The target is the toxin RelE from Bacilli: MKKYNFDVYEKENGEAPFLEYLDSLDVKSRAKILRAITIVEDFGVHSPPGYIDHLDDGIYELRVKFSSNIFRCLYFHFSNNKYIITHGFTKKTQKTPSREITKSKEYRKDYLERKGDKDEK

The starting design is a 67-residue minibinder: MHEIKLSDYLALYRIYEAQMNAFHAVVKENGGLFSPETIQEIEDIIDGNFEAMLRALAEIKRRAREQ

Backbone model:
């Protein structure tokens, strides 16, 4: 049984920023990121060191280091074991830019407003 | 109508992982039989198949959205 169940944020038009990010990467980078997602789904908070970190106000980061790049997937906890990846980006530096955290919070707000409407009958 | 989800990407990844792991296990059990060139060729094929499947998945997703 998975500890985390990852899903992705979708814009109102149905586009998923994280899936578009994955589609933009080479195959080895995609494989490394997808592998990291499976590991975090299996282990959750007990994931190996360096895989996940809390950034700010419930925004978390899944980190993947490969080929001198750091691939970063920002996510938040929605409910139960469901976690929502808002988007991904690539940086060579260790520090996550504040604009990416702000973007993740904006996507979270949009998700909760629209998903809450659909789930509340 | 089926929507393409993250779980579809993960399913394709697990196929890729199984192929690569099985191949590497065969190489490990037969250490002198595989040249570096042959190993690279087979890895490239496995990588190429995975890339093709993911590209097809992304294209299906795009077409479904445009309908």

The site on RelE is mostly helical. Target Leu19, Leu22, Val27, Ala31, Leu34 and Ile37 form a nonpolar surface with the strand residues Phe6 and Val8, and the target's Asp23, Lys28, Arg30 and Arg35 add charge. The binder meets this site with two helices, the first bringing Leu6, Tyr9, Leu10 and Tyr13, and the second Asp47, Phe50, Glu51 and Leu54. Nothing here is measured in an assay: every structure and every effect on binding is a model's prediction.

Each design is made from the running best and compared with it, beginning with the starting sequence.

Q: What does Leu54→Glu do in the binder's second helix?

A: It is predicted to strengthen binding. Leucine only rests against target Arg30, whereas glutamate keeps that contact and adds a salt bridge. Pairing with the arginine's positive charge probably outweighs losses elsewhere, including the bridge from binder Lys61 to target Glu20. Glu54 is carried forward.

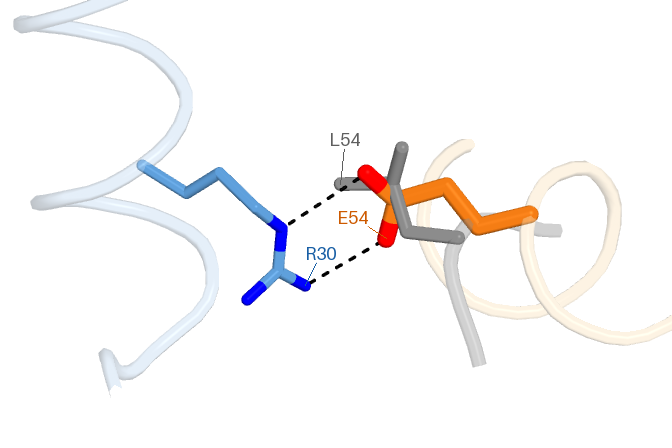
Leu54→Glu beside target Arg30, with the old side chain in gray, the new one in orange and the target's residues in blue. Only one of the repeated predictions is pictured each time, with dashes for its possible hydrogen bonds; the text goes by what most predictions agree on, which may be fewer bonds.

Q: What about Met1→Gln, in the loop that begins the binder?

A: This design comes out far behind in the prediction. Methionine lies against target Asp23, while the more polar glutamine finds no lasting partner. Binder Tyr16, Asp47 and Phe50 also lose contact with target Ala31, Val27 and Leu34, respectively. That suggests a wider shift, though the local change hardly explains so large a drop. Met1 stays.

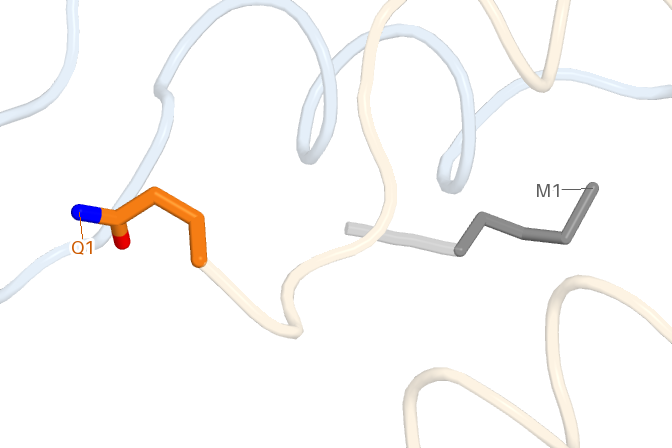
Met1→Gln, with the old binder laid onto the new pose and no target residue near enough to draw.

Q: How does the first helix take Tyr13→Asn?

A: The substitution is expected to enhance affinity. Tyrosine spreads across target Ala31, Leu34 and Arg35. Asparagine still touches Ala31 and Leu34, and its amide forms a hydrogen bond to the Ala31 backbone, so a compact polar group seems to fit well. Elsewhere, binder His2 gains a hydrogen bond to target Asp23, and binder Glu17 settles against target Arg35. Asn13 joins the running best.

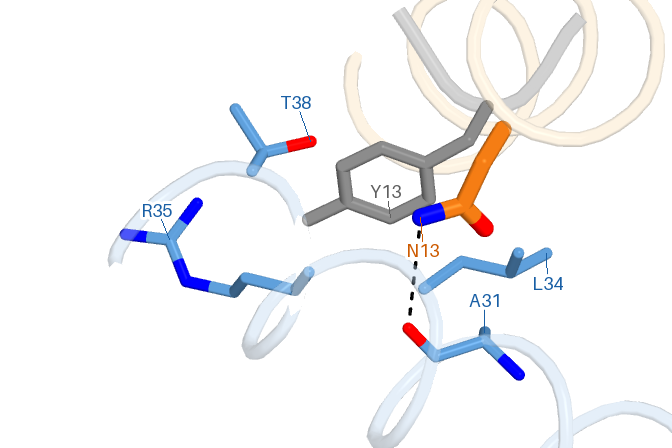
Tyr13→Asn with target Ala31, Leu34, Arg35 and Thr38.

Q: Suppose Tyr9→Trp and Tyr16→Met are made together in that helix. What follows?

A: The design is far less likely to bind, by the model, which cannot place it reliably on RelE. In the running best, Tyr9 nestles among target Leu19, Leu22, Arg30 and Leu34 and hydrogen-bonds to Asp23, while Tyr16 covers target Val27 and Ala31. Tryptophan is bulkier and lacks the hydroxyl, and methionine has no ring. Either change could be responsible, and neither is kept.

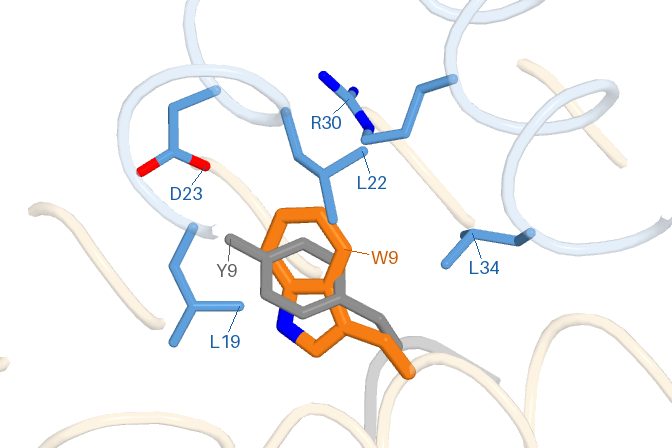
Tyr9→Trp among target Leu19, Leu22, Asp23, Arg30 and Leu34.

Q: Where does Glu17→His, further along the first helix, leave the design?

A: It is a poorer predicted binder. Glutamate lies along target Arg35 and forms a salt bridge with it. Histidine still touches the arginine and adds a hydrogen bond to the backbone of target Ala31, but this apparently does not repay the lost charge pair.

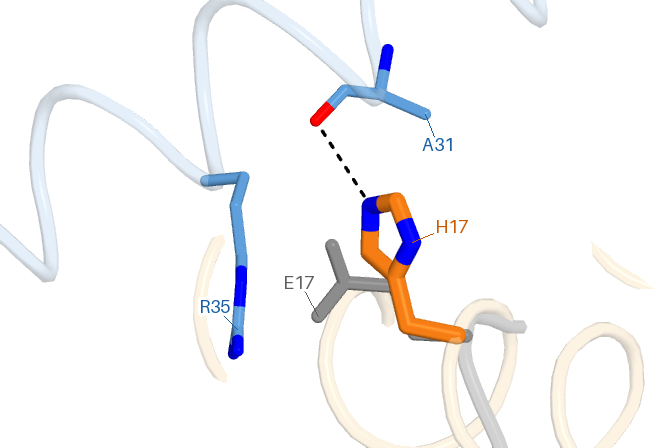
Glu17→His next to target Ala31 and Arg35.

Q: And Glu17→Asp at the same position?

A: This is predicted to weaken binding. Aspartate preserves the salt bridge to target Arg35 but, being one methylene shorter, no longer packs against it. The two substitutions together suggest that both charge and reach matter here, and Glu17 remains.

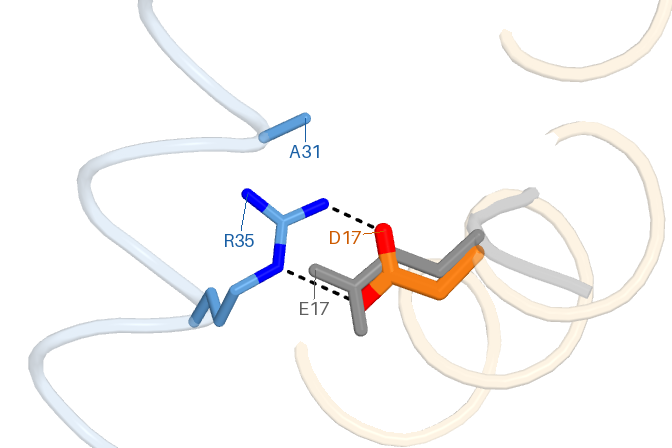
Glu17→Asp next to target Ala31 and Arg35.

Q: What happens with Met1→Leu at the tip of the chain?

A: The prediction is about level. In the current running best, methionine only grazes target Gly14, and leucine leans on target Glu15 instead. A nonpolar contact with this acidic residue appears to add little, so the running best is unchanged.

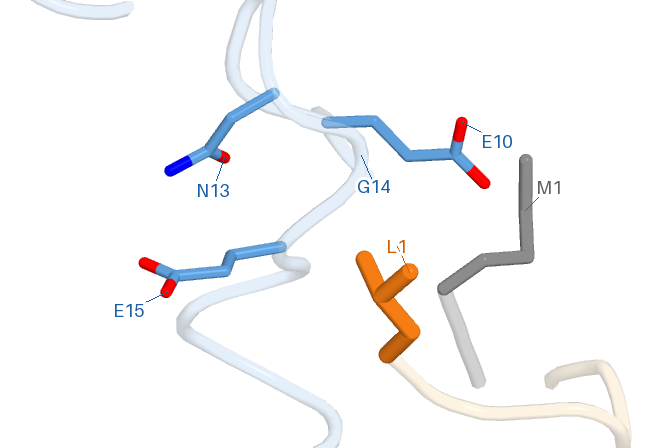
Met1→Leu near target Glu10, Asn13, Gly14 and Glu15.

Q: How do Ile4→Leu in the opening loop and Glu51→Asp in the second helix fare as a pair?

A: They come out ahead in the prediction. Either residue at binder position 4 merely brushes target Leu19. At position 51, glutamate rests on target Val27, whereas aspartate forms a salt bridge with target Arg30. Binder Tyr9 also shifts its packing from target Arg30 to Asp23. The new bridge is a plausible cause, but neither substitution is tested alone. Both are carried forward.

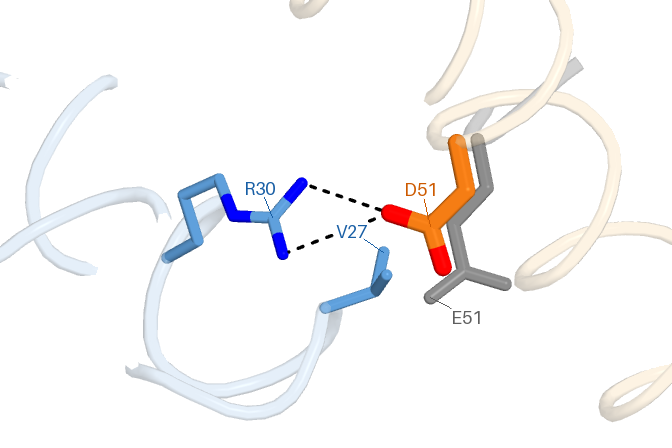
Glu51→Asp with target Val27 and Arg30.

Q: What is the effect of Leu4→Gln in the loop?

A: It is expected to reduce affinity. Glutamine skims target Leu19 just as leucine does, but nearby binder His2 loses its hydrogen bond to target Asp23. A nonpolar residue may help position the loop, although the direct contacts do not explain the result. Leu4 is retained.

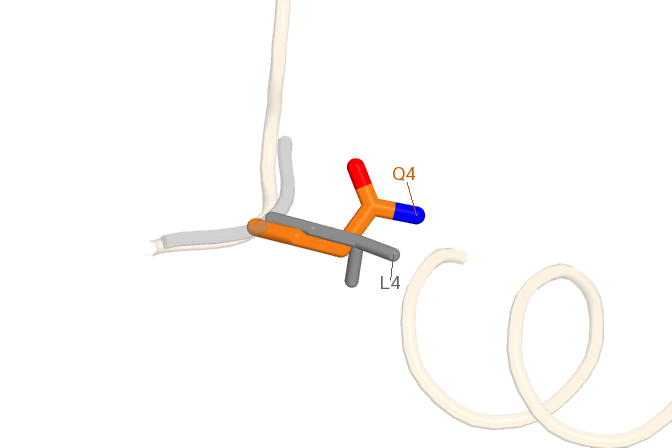
Leu4→Gln, with no target residue close enough to be shown.

Q: What does an aromatic first residue do, with Met1→Tyr?

A: Predicted binding stays much the same. Methionine makes only glancing contact with the target's loop residues Asn13 and Gly14, and tyrosine extends that light touch to Glu15. The ring seems to find nowhere to bury itself, and it is not adopted.

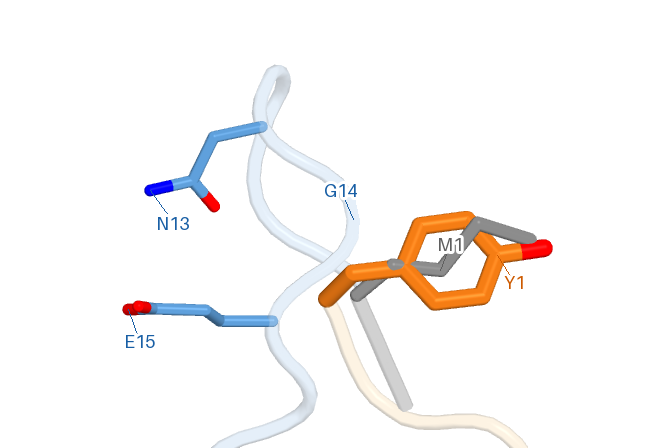
Met1→Tyr near target Asn13, Gly14 and Glu15.

Q: How about Leu6→Asn, early in the first helix?

A: The result is a far poorer predicted binder. Leucine sits against Phe6 and Val8 on the target's strand, and with asparagine no dependable arrangement of the complex emerges. The two side chains are similar in size, so the likely problem is a polar amide facing a hydrophobic patch. Leu6 stays.

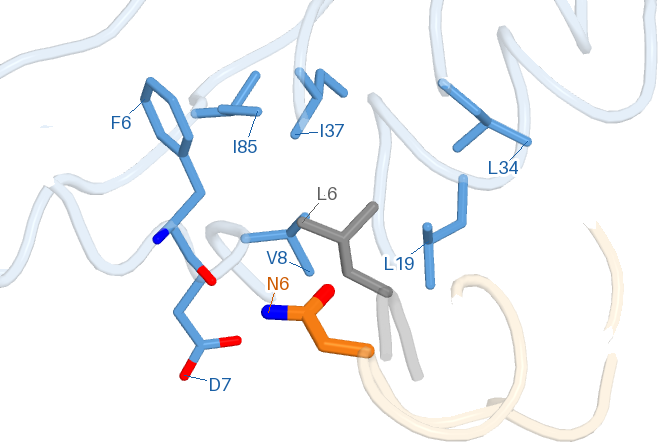
Leu6→Asn laid onto the earlier design's pose, with target residues including Phe6, Val8, Leu19, Leu34 and Ile37.

Q: What if Asn13→Tyr puts the starting residue back in the binder?

A: The design comes out behind in the prediction. Tyrosine covers more of the target helix, reaching Arg35 and Thr38 as well as Ala31 and Leu34, but gives up the hydrogen bond to the Ala31 backbone. Binder His2 and Tyr9 also lose their hydrogen bonds to target Asp23. Broader packing seems a poor trade for these polar contacts.

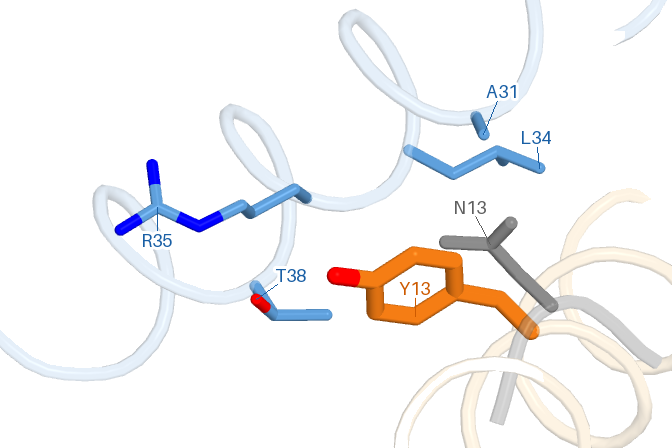
Asn13→Tyr against target Ala31, Leu34, Arg35 and Thr38.

Q: And a smaller side chain there, Asn13→Ala?

A: This is predicted to weaken binding greatly. Alanine touches only target Leu34, losing both the packing and the hydrogen bond at target Ala31, and binder Phe50 comes away from Leu34. The advantage of asparagine over tyrosine therefore seems to involve more than shedding bulk.

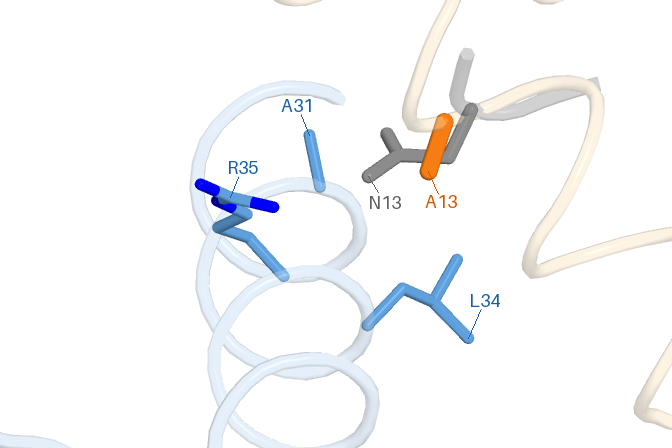
Asn13→Ala with target Ala31, Leu34 and Arg35.

Q: Back on the second helix, what comes of Glu54→Asp?

A: The design is less likely to bind, by the model. Both acids bridge to target Arg30, and both sit near the like charge of target Asp23. The visible difference is that binder Tyr9 stops packing against Asp23. Glutamate's length may allow better geometry, but the contacts at position 54 leave the reason open.

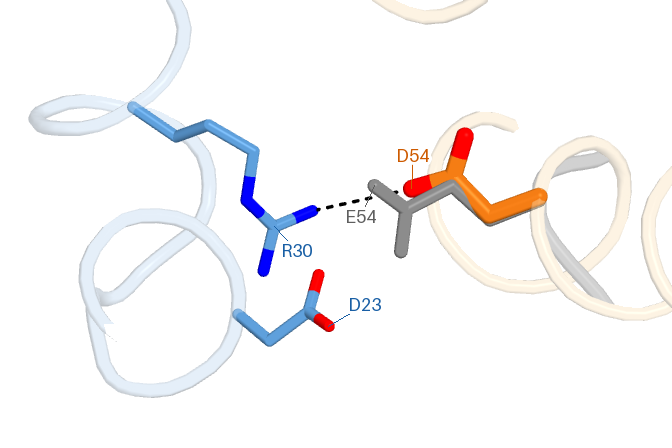
Glu54→Asp with target Asp23 and Arg30.

Q: What do Asn13→Trp and Glu43→Gln, one on each binder helix, do together?

A: They are expected to reduce affinity sharply. Tryptophan keeps a hydrogen bond to the backbone of target Ala31 and extends to Arg35 and Thr38, while binder Leu10 parts from target Ile37 and binder Phe50 from target Arg30. Neutral Gln43 loses the salt bridge to target Lys28. Crowding, lost charge or both could account for the drop, and Asn13 and Glu43 remain.

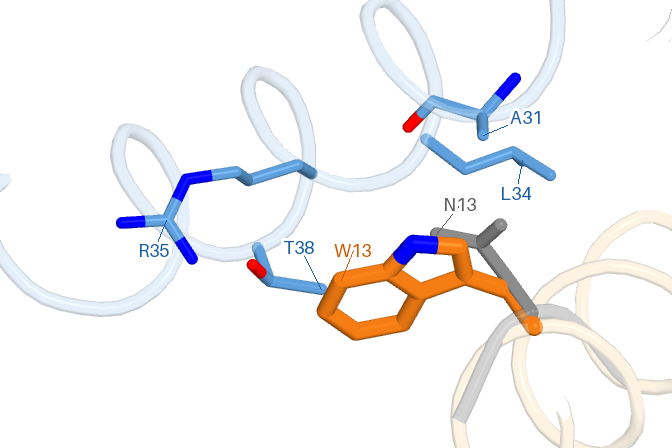
Asn13→Trp against target Ala31, Leu34, Arg35 and Thr38.

Q: How does the binder respond to Leu6→Lys?

A: It becomes a poorer predicted binder. Lysine still touches target Phe6, hydrogen-bonds to its backbone and forms a salt bridge with target Glu41. However, it leaves target Val8 and approaches the positive charge of target Lys2, while binder Leu10 loses target Ile37. The new polar contacts apparently cannot replace leucine's hydrophobic fit.

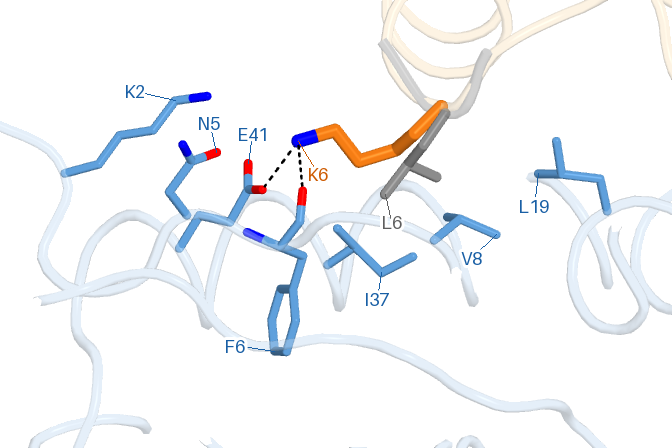
Leu6→Lys among target residues including Lys2, Phe6, Val8, Ile37 and Glu41.

Q: What does a ring do at binder position 54, with Glu54→Phe?

A: It is predicted to weaken binding. Phenylalanine lies against target Arg30 with no salt bridge, much like the original leucine, and the bridge from binder Glu43 to target Lys28 also disappears. Pairing with Arg30 seems worth more than relief from the like charge of target Asp23. Glu54 is kept.

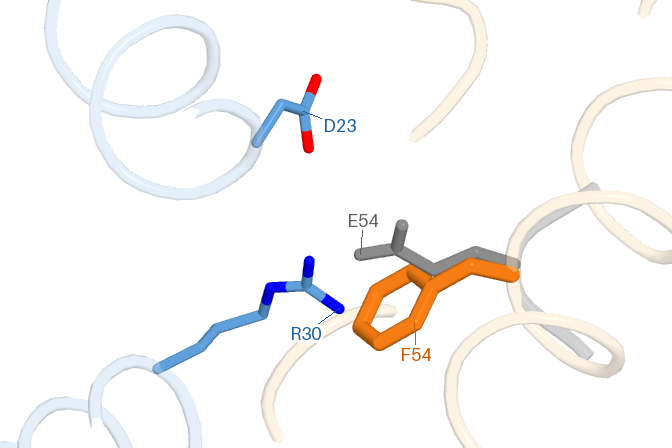
Glu54→Phe with target Asp23 and Arg30.

Q: What results from combining Tyr16→Glu and Met20→Trp in the first helix?

A: The pair comes out far behind in the prediction, and the binder's position on the target becomes uncertain. Tyr16 normally covers target Val27 and Ala31, while Met20 scarcely reaches target Lys28. An acid plausibly suits that nonpolar patch badly, but the bulky tryptophan may also contribute.

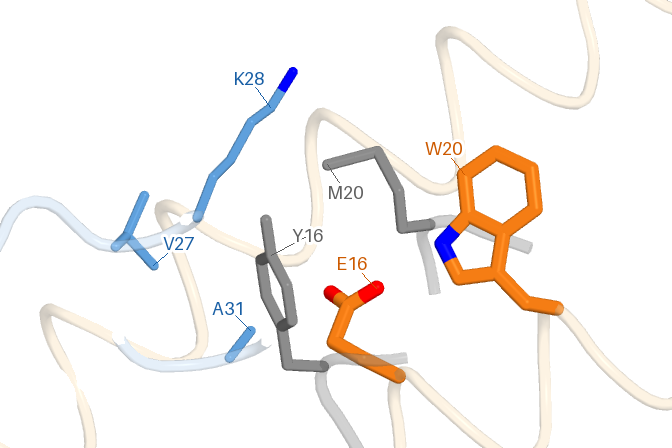
Tyr16→Glu and Met20→Trp near target Val27, Lys28 and Ala31.

Q: What about Tyr16→Gln on its own?

A: By the model, this design is much less likely to bind. Glutamine loses target Val27 and only grazes Ala31. Binder Asn13 also loses its hydrogen bond to the target backbone, and binder Glu43 its bridge to target Lys28. The ring probably both covers the patch and steadies neighbouring contacts, and Tyr16 stays.

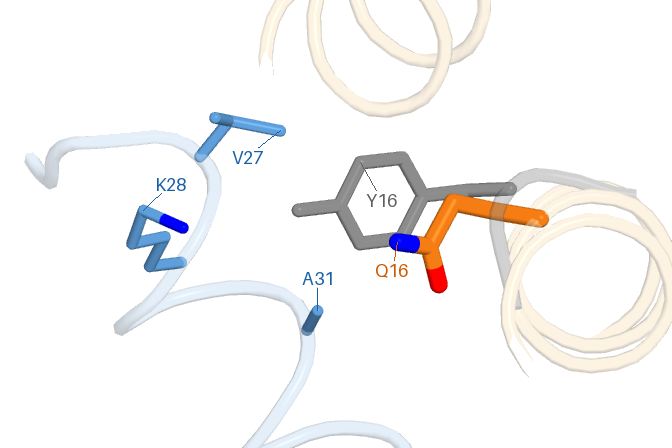
Tyr16→Gln near target Val27, Lys28 and Ala31.

The best design overall carries Ile4→Leu, Tyr13→Asn, Glu51→Asp and Leu54→Glu: MHELKLSDYLALNRIYEAQMNAFHAVVKENGGLFSPETIQEIEDIIDGNFDAMERALAEIKRRAREQ

It comes out far ahead of the start in the prediction, and its interface is modelled with confidence.

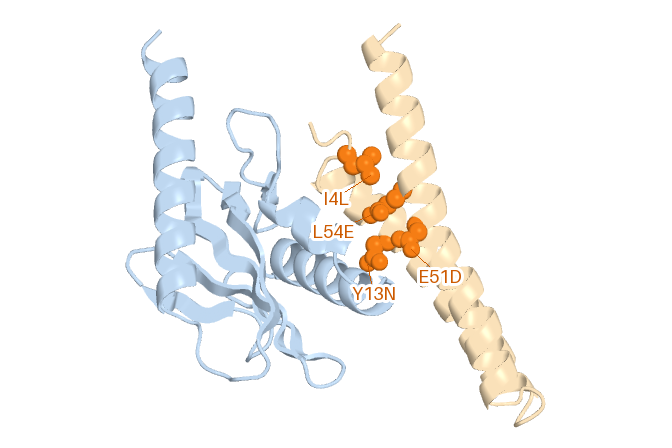
The whole final complex, with the target in pale blue, the binder in pale orange and the side chains that differ from the start as orange spheres.

What, then, does RelE want from a binder? The predictions favor a hydrophobic centre, with binder Leu6 on target Phe6 and Val8, binder Leu10 on target Leu34 and Ile37, and the ring of binder Tyr16 over target Val27 and Ala31. Binder Tyr9 and Phe50 both meet target Leu34, and binder Tyr9 and His2 hydrogen-bond to target Asp23, though none of these three is varied alone. At binder position 13, they favor a compact amide that can hydrogen-bond to the backbone of target Ala31.

Around that centre, they favor acids facing the target's basic residues: binder Glu43 and Asp47 at target Lys28, and binder Asp51 and Glu54 at target Arg30. Length counts too, since glutamate is preferred to aspartate at binder positions 17 and 54. The changes to avoid, by these predictions, are polar or charged replacements for the binder's Leu6 and Tyr16, glutamine at positions 1 or 4, alanine or a large ring at 13, and an uncharged side chain at 54.